The starting design was a 66-residue, three-helix minibinder set against a CUB domain-containing protein from Clonostachys. The target sequence may represent just one domain of that protein.

Target: MASLNFIYQPSIVERGANFRKPPIIIKFENFPAGYSYFSAKICLKDENNEEYVNGSLGGHTIASPIFDEANTCYFKIRHTNITQKGKFRIEVQVFGIPANPDHGQTYITHNCSSPIKVISRDPEVRLSNQERAFITYIKSLE

Starting design: MDEAERFFENFKGNKNQQLEFYLEQALDLLRNGKIEIAIHVLESGMKQLDKSEAEVLEAFKEIIKQ

Here is the predicted structure of the unmutated complex.
């Protein structure tokens, strides 16, 4: 059964700064059969995961899969930012792209991050050696 | 509510927003070197939304301005 899980996310970011250190990394596993490709739509939700927040997501709103050797891929979100101070969640929705263009795309699954606090100043974030190694490994798959 | 129905309700009654989604996907695919898939997505978007090439071009120009 397909699953979508946030592996890395910041808990606090600067308003308007892309997610770079760390990037948001989401693992998509056990691909459903019948699709030629997958795509992720990035949306912003309120702190309580109740309502979509419009107009406060900057940068890229789509991510492409980075395929691993197993039946697994990752979505890396590093060109997206939140333009309004507060607390929000990033929602990622995954769509299957069929081989036949006469057919529409299919919603597969979604998930939301834990709350992210958005502030006016650049926070300091430290990653463990293991986290850095994993992020480097994901980069090598691109 | 079904997850698919929830997603489609966000696009309900707004074919321009649906077209924008297809165009953003195509742009992302091009940035990742997936040219044939990008063309596929554009073709599918035109068919699903009953849009002409001229309408797609105009919508693409608007996205580039952003």
């Amino acid at each position: 059964m397909a699953s979508l899980n946030f592996i890395y996310q910041p808990s606090i970011v600067e308003r308007g700064a892309n997610f770079r250190k760390p990037p948001i990394i989401i693992k998509f596993e056990n691909f459903p059969a019948g699709y030629s490709y997958f795509s992720a739509k990035i949306c912003l939700k309120d702190e309580n995961n109740e309502e979509y927040v419009n107009g406060s997501l900057g940068g890229h709103t789509i991510a492409s899969p980075i395929f691993d050797e197993a039946n697994t891929c990752y979505f890396k979100i590093r060109h997206t930012n939140i333009t309004q101070k507060g607390k929000f969640r990033i929602e990622v929705q995954v769509f299957g792209i069929p081989a036949n263009p006469d057919h529409g795309q299919t919603y597969i699954t979604h998930n939301c991050s834990s709350p992210i606090k958005v502030i006016s100043r650049d926070p300091e974030v430290r990653l463990s050696n293991q986290e850095r190694a994993f992020i480097t490994y994901i980069k090598s798959l691109e | 509510m079904d997850e698919a129905e929830r997603f489609f309700e966000n696009f309900k009654g707004n074919k321009n927003q649906q077209l924008e989604f297809y165009l953003e996907q195509a742009l992302d695919l091009l940035r990742n070197g997936k040219i044939e898939i990008a063309i596929h997505v554009l073709e599918s978007g035109m068919k699903q939304l009953d849009k002409s090439e001229a309408e797609v071009l105009e919508a693409f120009k608007e996205i580039i301005k952003q």

The binder's helix 2 lay across the target's strands, with F21 against target K41, I62 and F95, Q25 hydrogen-bonded to target S39 and Q105, and D28 hydrogen-bonded to target S64. Helix 3 followed the target loop from P98 to G104, where binder K47 formed a salt bridge with D102. Helix 1 contributed only F7, resting on target K41. All structures here, and all gains, losses and unchanged outcomes, were computed rather than measured.

## Trial 1

The binder received R6G, Y22D and Q48H. R6 had no stable contact, Y22 grazed target Q105, and Q48 hydrogen-bonded to the target's D102 backbone while resting on G104. The mutations were predicted to impair binding severely, and the variant could not be placed reliably. Glycine and aspartate both favor helices poorly, so a weakened fold may have contributed.

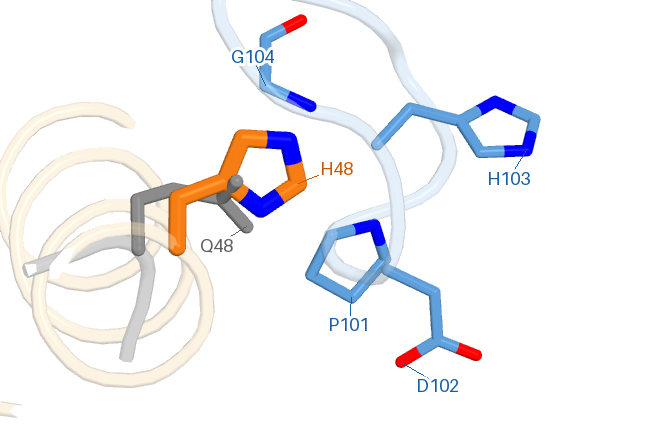
Q48H, with the old side chain in gray, the new one in orange and target P101, D102, H103 and G104 in blue. Dashes in these pictures mark polar contacts in a single prediction; the text goes by what most predictions agree on, which may be fewer bonds.

## Trial 2

F21V, E43M and K47Q changed the ring lying on target K41, I62 and F95, a contact with target P101, and the salt bridge to target D102. Affinity was expected to be greatly reduced. No dependable bound arrangement emerged. Valine probably could not cover the patch beneath the phenylalanine, and glutamine lacked the charge to pair with aspartate.

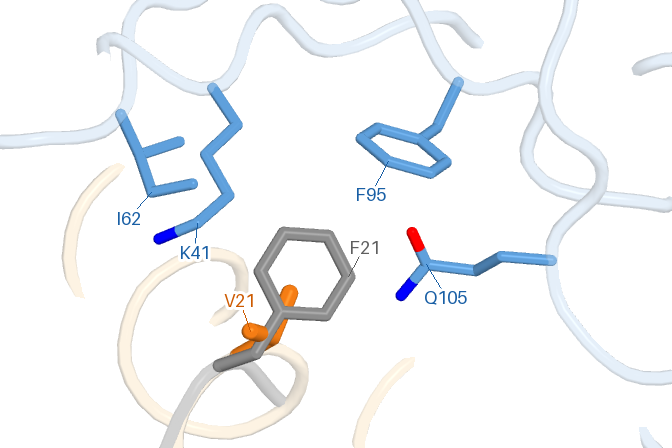
F21V beside target K41, I62, F95 and Q105.

## Trial 3

F7Q, F8Y and F11M all fell in helix 1, where F7 touched target K41 and the other two had no lasting contact. Together they were predicted to boost binding greatly, and this design became the parent.

Q7 rested on target Y52 and hydrogen-bonded to Q93. Y8 lay against target F95 and Y107 and bonded to the Q105 backbone, while M11 only brushed target K41. Binder D2 also reached target Y107 and H110. The new polar groups likely helped recruit helix 1 to the interface, though no single mutation could be credited.

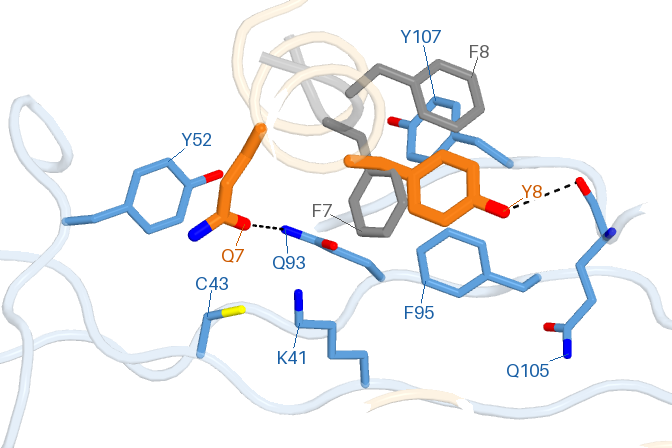
F7Q and F8Y with target Y52, Q93, F95, Q105 and Y107.

## Trial 4

E5D, E24D and L29D introduced aspartates where E5 touched target Y107, E24 skimmed target T61 and I62, and L29 leaned on target Y37. This set was predicted to diminish binding sharply. The model gave no trustworthy complex, perhaps because a charge had replaced a hydrophobic contact and the aspartates destabilized the helices.

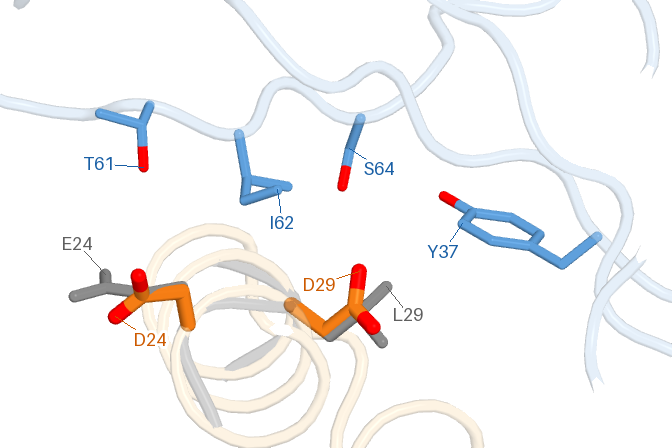
L29D and E24D overlaid on the parent's pose, near target Y37, T61 and I62.

## Trial 5

Next came Q25N, I37M and K47H. Q25 had bonded to target S39 and Q105, I37 touched target Y37, and K47 paired with target D102. The combination was expected to reduce affinity substantially. M37 preserved its contact, but N25 lost target Q105 and I62, and H47 exchanged the salt bridge for contacts with target P101. Shorter reach and lost charge were plausible causes.

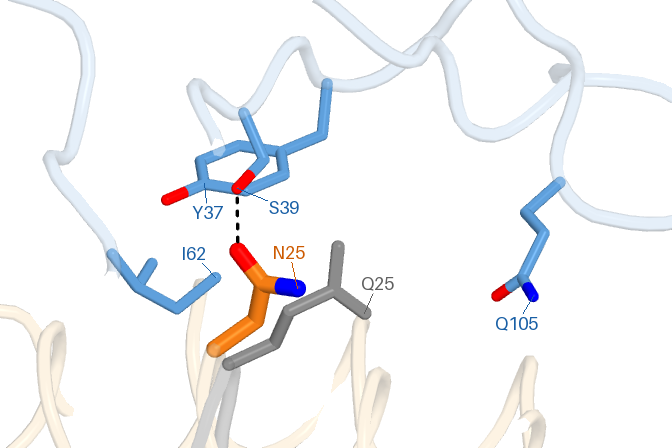
Q25N among target Y37, S39, I62 and Q105.

## Trial 6

Q7M, M11D and I37V altered the glutamine contacting target Y52 and Q93, the methionine near target K41, and the isoleucine on target Y37. Binding was predicted to be strongly impaired. M7 and V37 stayed on their tyrosines, and D11 gained a salt bridge with target K41. The hydrogen bond to target Q93 disappeared, which may have outweighed that gain.

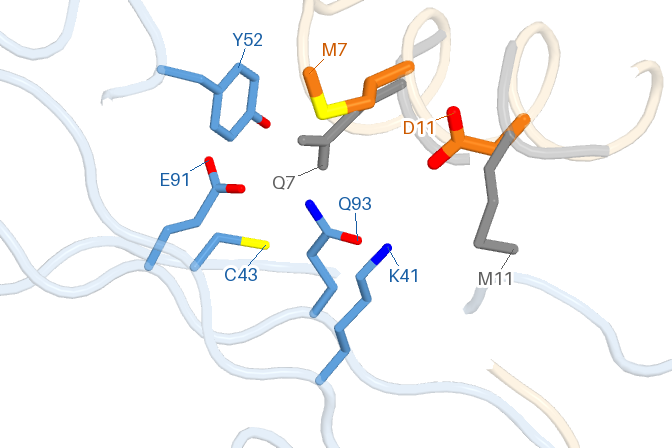
Q7M and M11D with target K41, Y52 and Q93.

## Trial 7

Helix 2 took F21K, E24Y and R31K. F21 had covered target K41, I62 and F95, E24 lightly met target T61 and I62, and R31 lay on target H60. The mutations were predicted to diminish binding greatly, leaving the binder's placement uncertain. Lysine at 21 was probably ill suited to a hydrophobic patch bordered by another lysine.

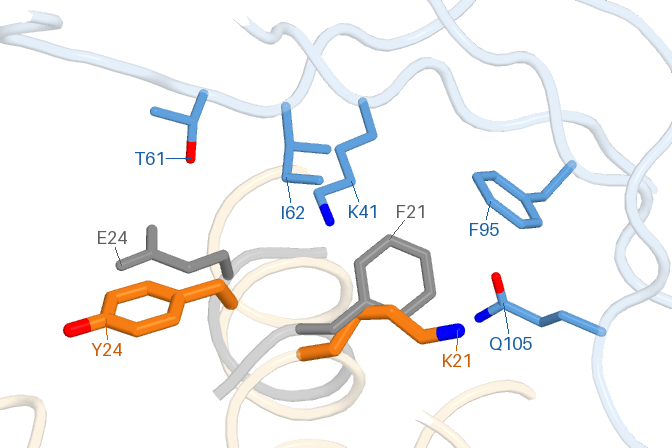
F21K and E24Y near target K41, T61, I62 and F95.

## Trial 8

E5I, Q7T and L29I replaced residues touching target Y107, Y52 and Q93, and Y37, respectively. They were expected to reduce affinity. Both isoleucines kept their partners, while T7 hydrogen-bonded to target Y52 instead of Q93, and binder D2 lost its packing against target Y107 and H110. Helix 1 may therefore have been less well seated.

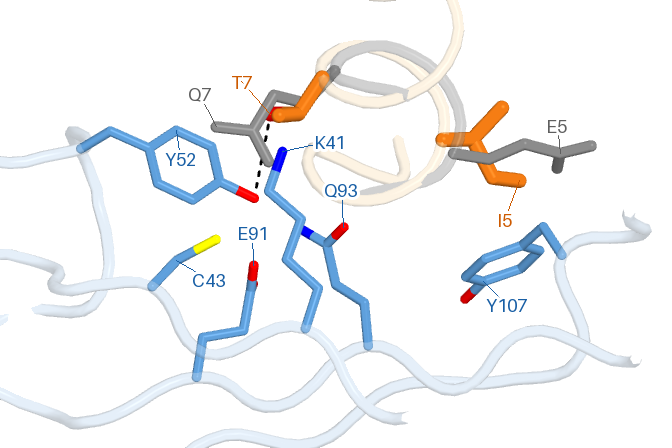
Q7T and E5I beside target Y52, Q93 and Y107.

## Trial 9

This trial combined D2Y, D28S and R31S. D2 had contacted target Y107 and H110, D28 target I62, A63 and S64, and R31 target H60. The changes were predicted to impair binding markedly. Y2 retained only target H110, S28 only target I62, and S31 nothing stable. Lost hydrogen bonds likely mattered, despite a new one from binder N32 to target S64.

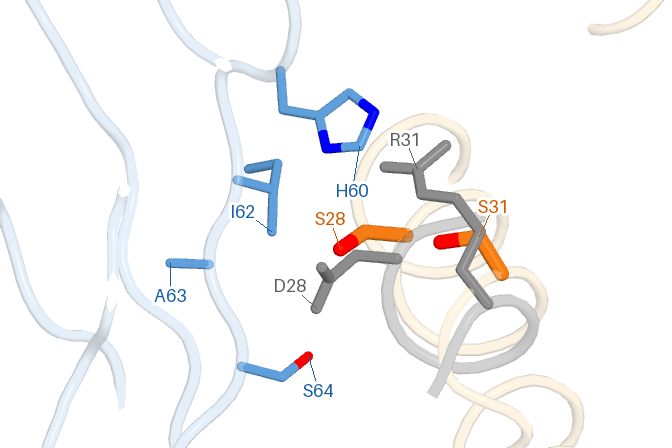
D28S and R31S with target H60, I62, A63 and S64.

## Trial 10

A4Y enlarged an alanine tucked against target Q93, Y107 and H110. It came with E24A, near target T61 and I62, and R31H, on target H60. Affinity was expected to be sharply reduced. Y4 bonded to target E91, but binder E3 lost its salt bridge to target K45, and H31 left target H60. The large ring may have crowded helix 1.

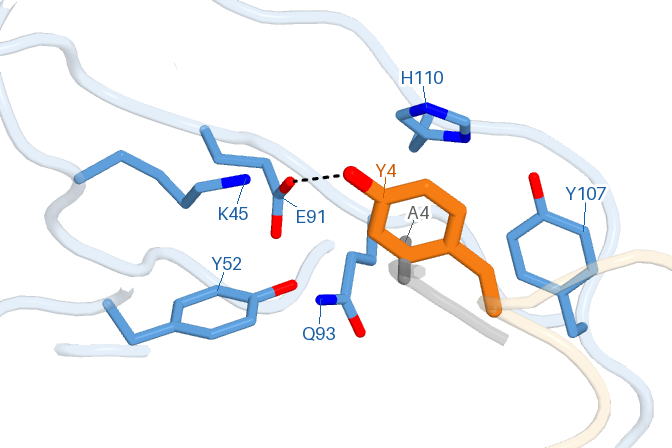
A4Y among target K45, E91, Q93, Y107 and H110.

## Trial 11

The mutations were Q17A, L29I and H40N. Q17 had no regular partner, L29 touched target Y37, and H40 bonded to the target's P98 backbone while resting on A99 and P101. They were predicted to improve binding, and all three passed into the new parent.

N40 bonded to the target's A99 backbone, I29 stayed on target Y37, and A17 remained unengaged. Binder N32 and K34 gained contacts with target S64 and Y37, as they had alongside L29I in trial 8. A better fit to the target loop and this extra packing could both have helped.

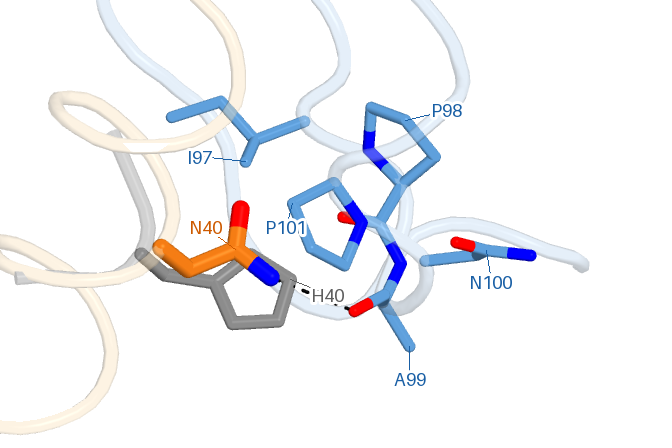
H40N beside target P98, A99, N100 and P101.

## Trial 12

A4T, Q25N and V41T changed the alanine against target Q93, Y107 and H110, the glutamine linking target S39 and Q105, and the valine on target I97. Binding was predicted to be greatly diminished. T4 added hydrogen bonds to target Y52, E91 and H110. N25 kept its bonds but lost its packing, and T41 scarcely reached target I97. Extra polar contacts apparently did not compensate for poorer packing.

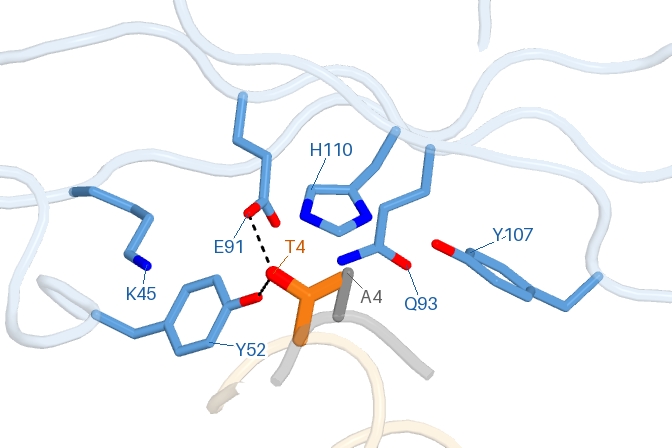
A4T with target Y52, E91, Q93 and H110.

## Trial 13

D2S, D28S and Q48R replaced residues hydrogen-bonded to target Y107, S64 and the D102 backbone, respectively. This combination was expected to reduce affinity. R48 kept its bond, and S28 still bonded to target S64 but lost A63. S2 only skimmed target Y107 and H110. Weaker anchoring by the two serines was a plausible explanation.

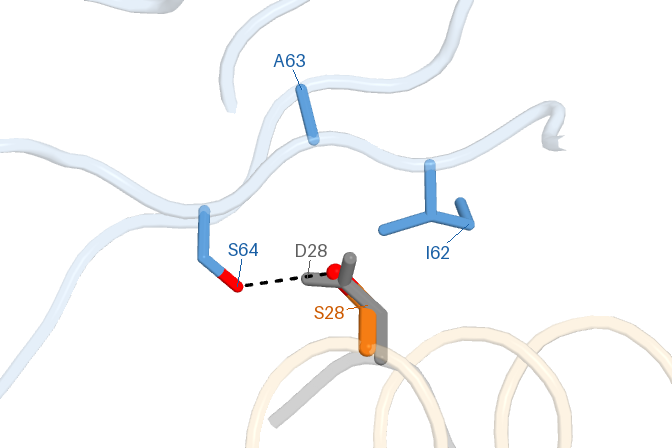
D28S next to target I62, A63 and S64.

## Trial 14

Q7L and Y8F accompanied the reversion N40H. Q7 had contacted target Y52 and Q93, Y8 target F95, and N40 target A99 and P101. The three were predicted to impair binding. F8 packed against target F95, Q105 and Y107, and H40 returned to the target's P98 backbone. L7 could not bond to target Q93, a likely cost that could not be separated from the other mutations.

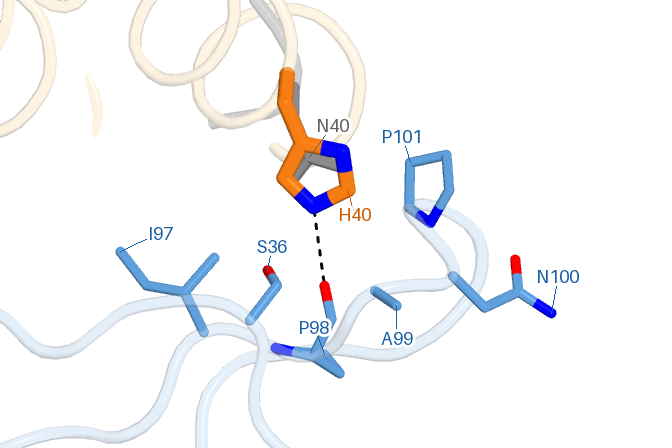
N40H near target I97, P98, A99 and P101.

## Trial 15

D2G, Q25Y and R31D affected contacts with target Y107 and H110, with S39, I62 and Q105, and with H60, in that order. They were expected to reduce affinity drastically. The variant had no reliable docking position. Tyrosine may have been too bulky for the glutamine's site, although the charge reversal at 31 could also have contributed.

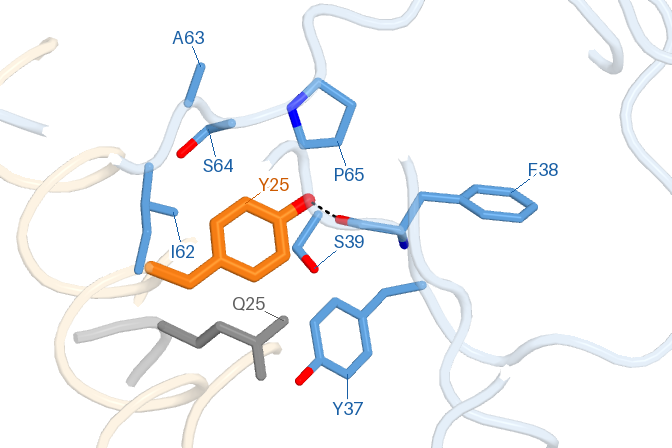
Q25Y with target Y37, S39, I62 and S64.

## Trial 16

Y22W, E24D and D28N followed. Y22 had grazed target G104 and Q105, E24 brushed target I62, and D28 bonded to both the backbone and side chain of target S64. Binding was predicted to diminish. W22 and D24 packed more closely, but N28 lost target A63 and the backbone bond, suggesting that the carboxylate fitted better. Binder S44 and Q48 also lost bonds to the target loop.

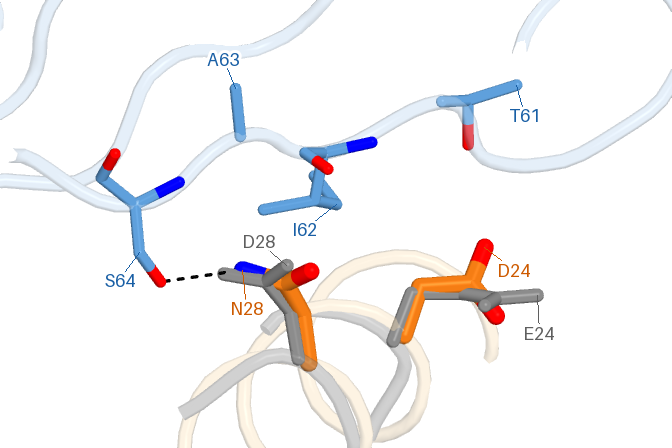
D28N and E24D along target T61, I62, A63 and S64.

## Trial 17

E5D, E24K and D28I changed acidic residues lying on target Y107, near I62, and across I62 to S64, respectively. The set was predicted to impair binding heavily. D5 and K24 made much the same contacts as before, while I28 rested on target H60 and I62. Its side chain could not hydrogen-bond to target S64, probably the main loss.

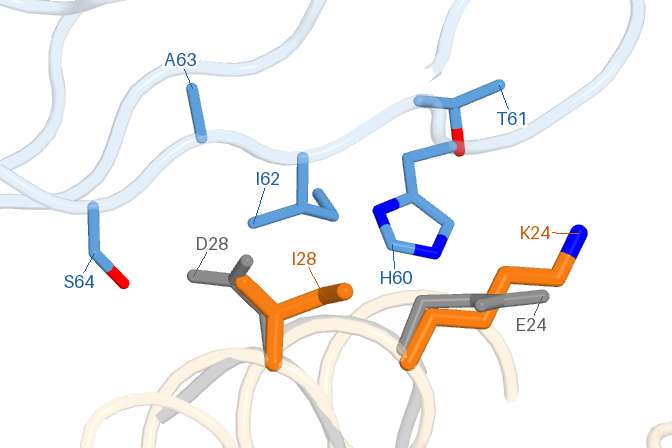
D28I and E24K beside target H60, I62 and S64.

## Trial 18

I37G, S44L and K47R altered a contact with target Y37, hydrogen bonds to the target's P101 and H103 backbone, and the salt bridge to target D102. Predicted binding was essentially unchanged, and the parent was retained. G37 lost its contact, L44 packed against target P98, P101 and Q105, and R47 preserved the salt bridge. Gains and losses may have balanced.

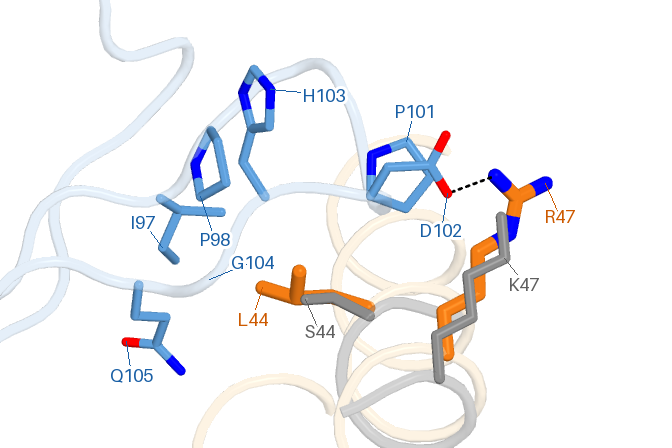
S44L and K47R with target P98, P101, D102 and Q105.

## The best design and what the target favors

The best design came from trial 11 and carried F7Q, F8Y, F11M, Q17A, L29I and H40N. Together these were expected to enhance affinity greatly over the start.

Final design: MDEAERQYENMKGNKNAQLEFYLEQALDILRNGKIEIAINVLESGMKQLDKSEAEVLEAFKEIIKQ

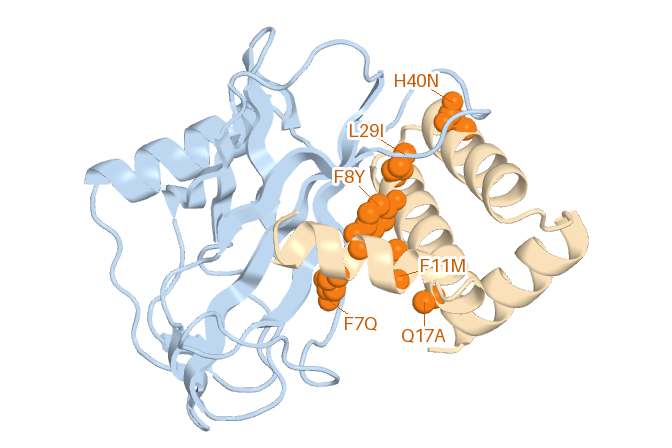
The whole final complex, with the target in pale blue, the binder in pale orange and side chains that differ from the start as orange spheres.

Because mutations always came in groups, preferences at single positions remained inferences. In and just before helix 1, the predictions favored aspartate at 2 for target Y107, a small alanine at 4, glutamine at 7 to reach target Q93, and tyrosine at 8 against target F95.

On helix 2, they favored phenylalanine at 21 over target I62 and F95, glutamine at 25 between target S39 and Q105, and aspartate at 28 for target S64. An aliphatic residue at 29 suited target Y37, and arginine at 31 suited target H60. On helix 3, they favored asparagine at 40 for the target's loop backbone, valine at 41 on target I97, and a positive charge at 47 for target D102. Binder positions 37 and 44 appeared more tolerant.

The predictions went against designs that enlarged position 4, removed the ring at 21, resized the glutamine at 25, replaced Q7 or D28, or put a negative charge at 29. New hydrogen bonds or salt bridges did not rescue designs that gave up these contacts.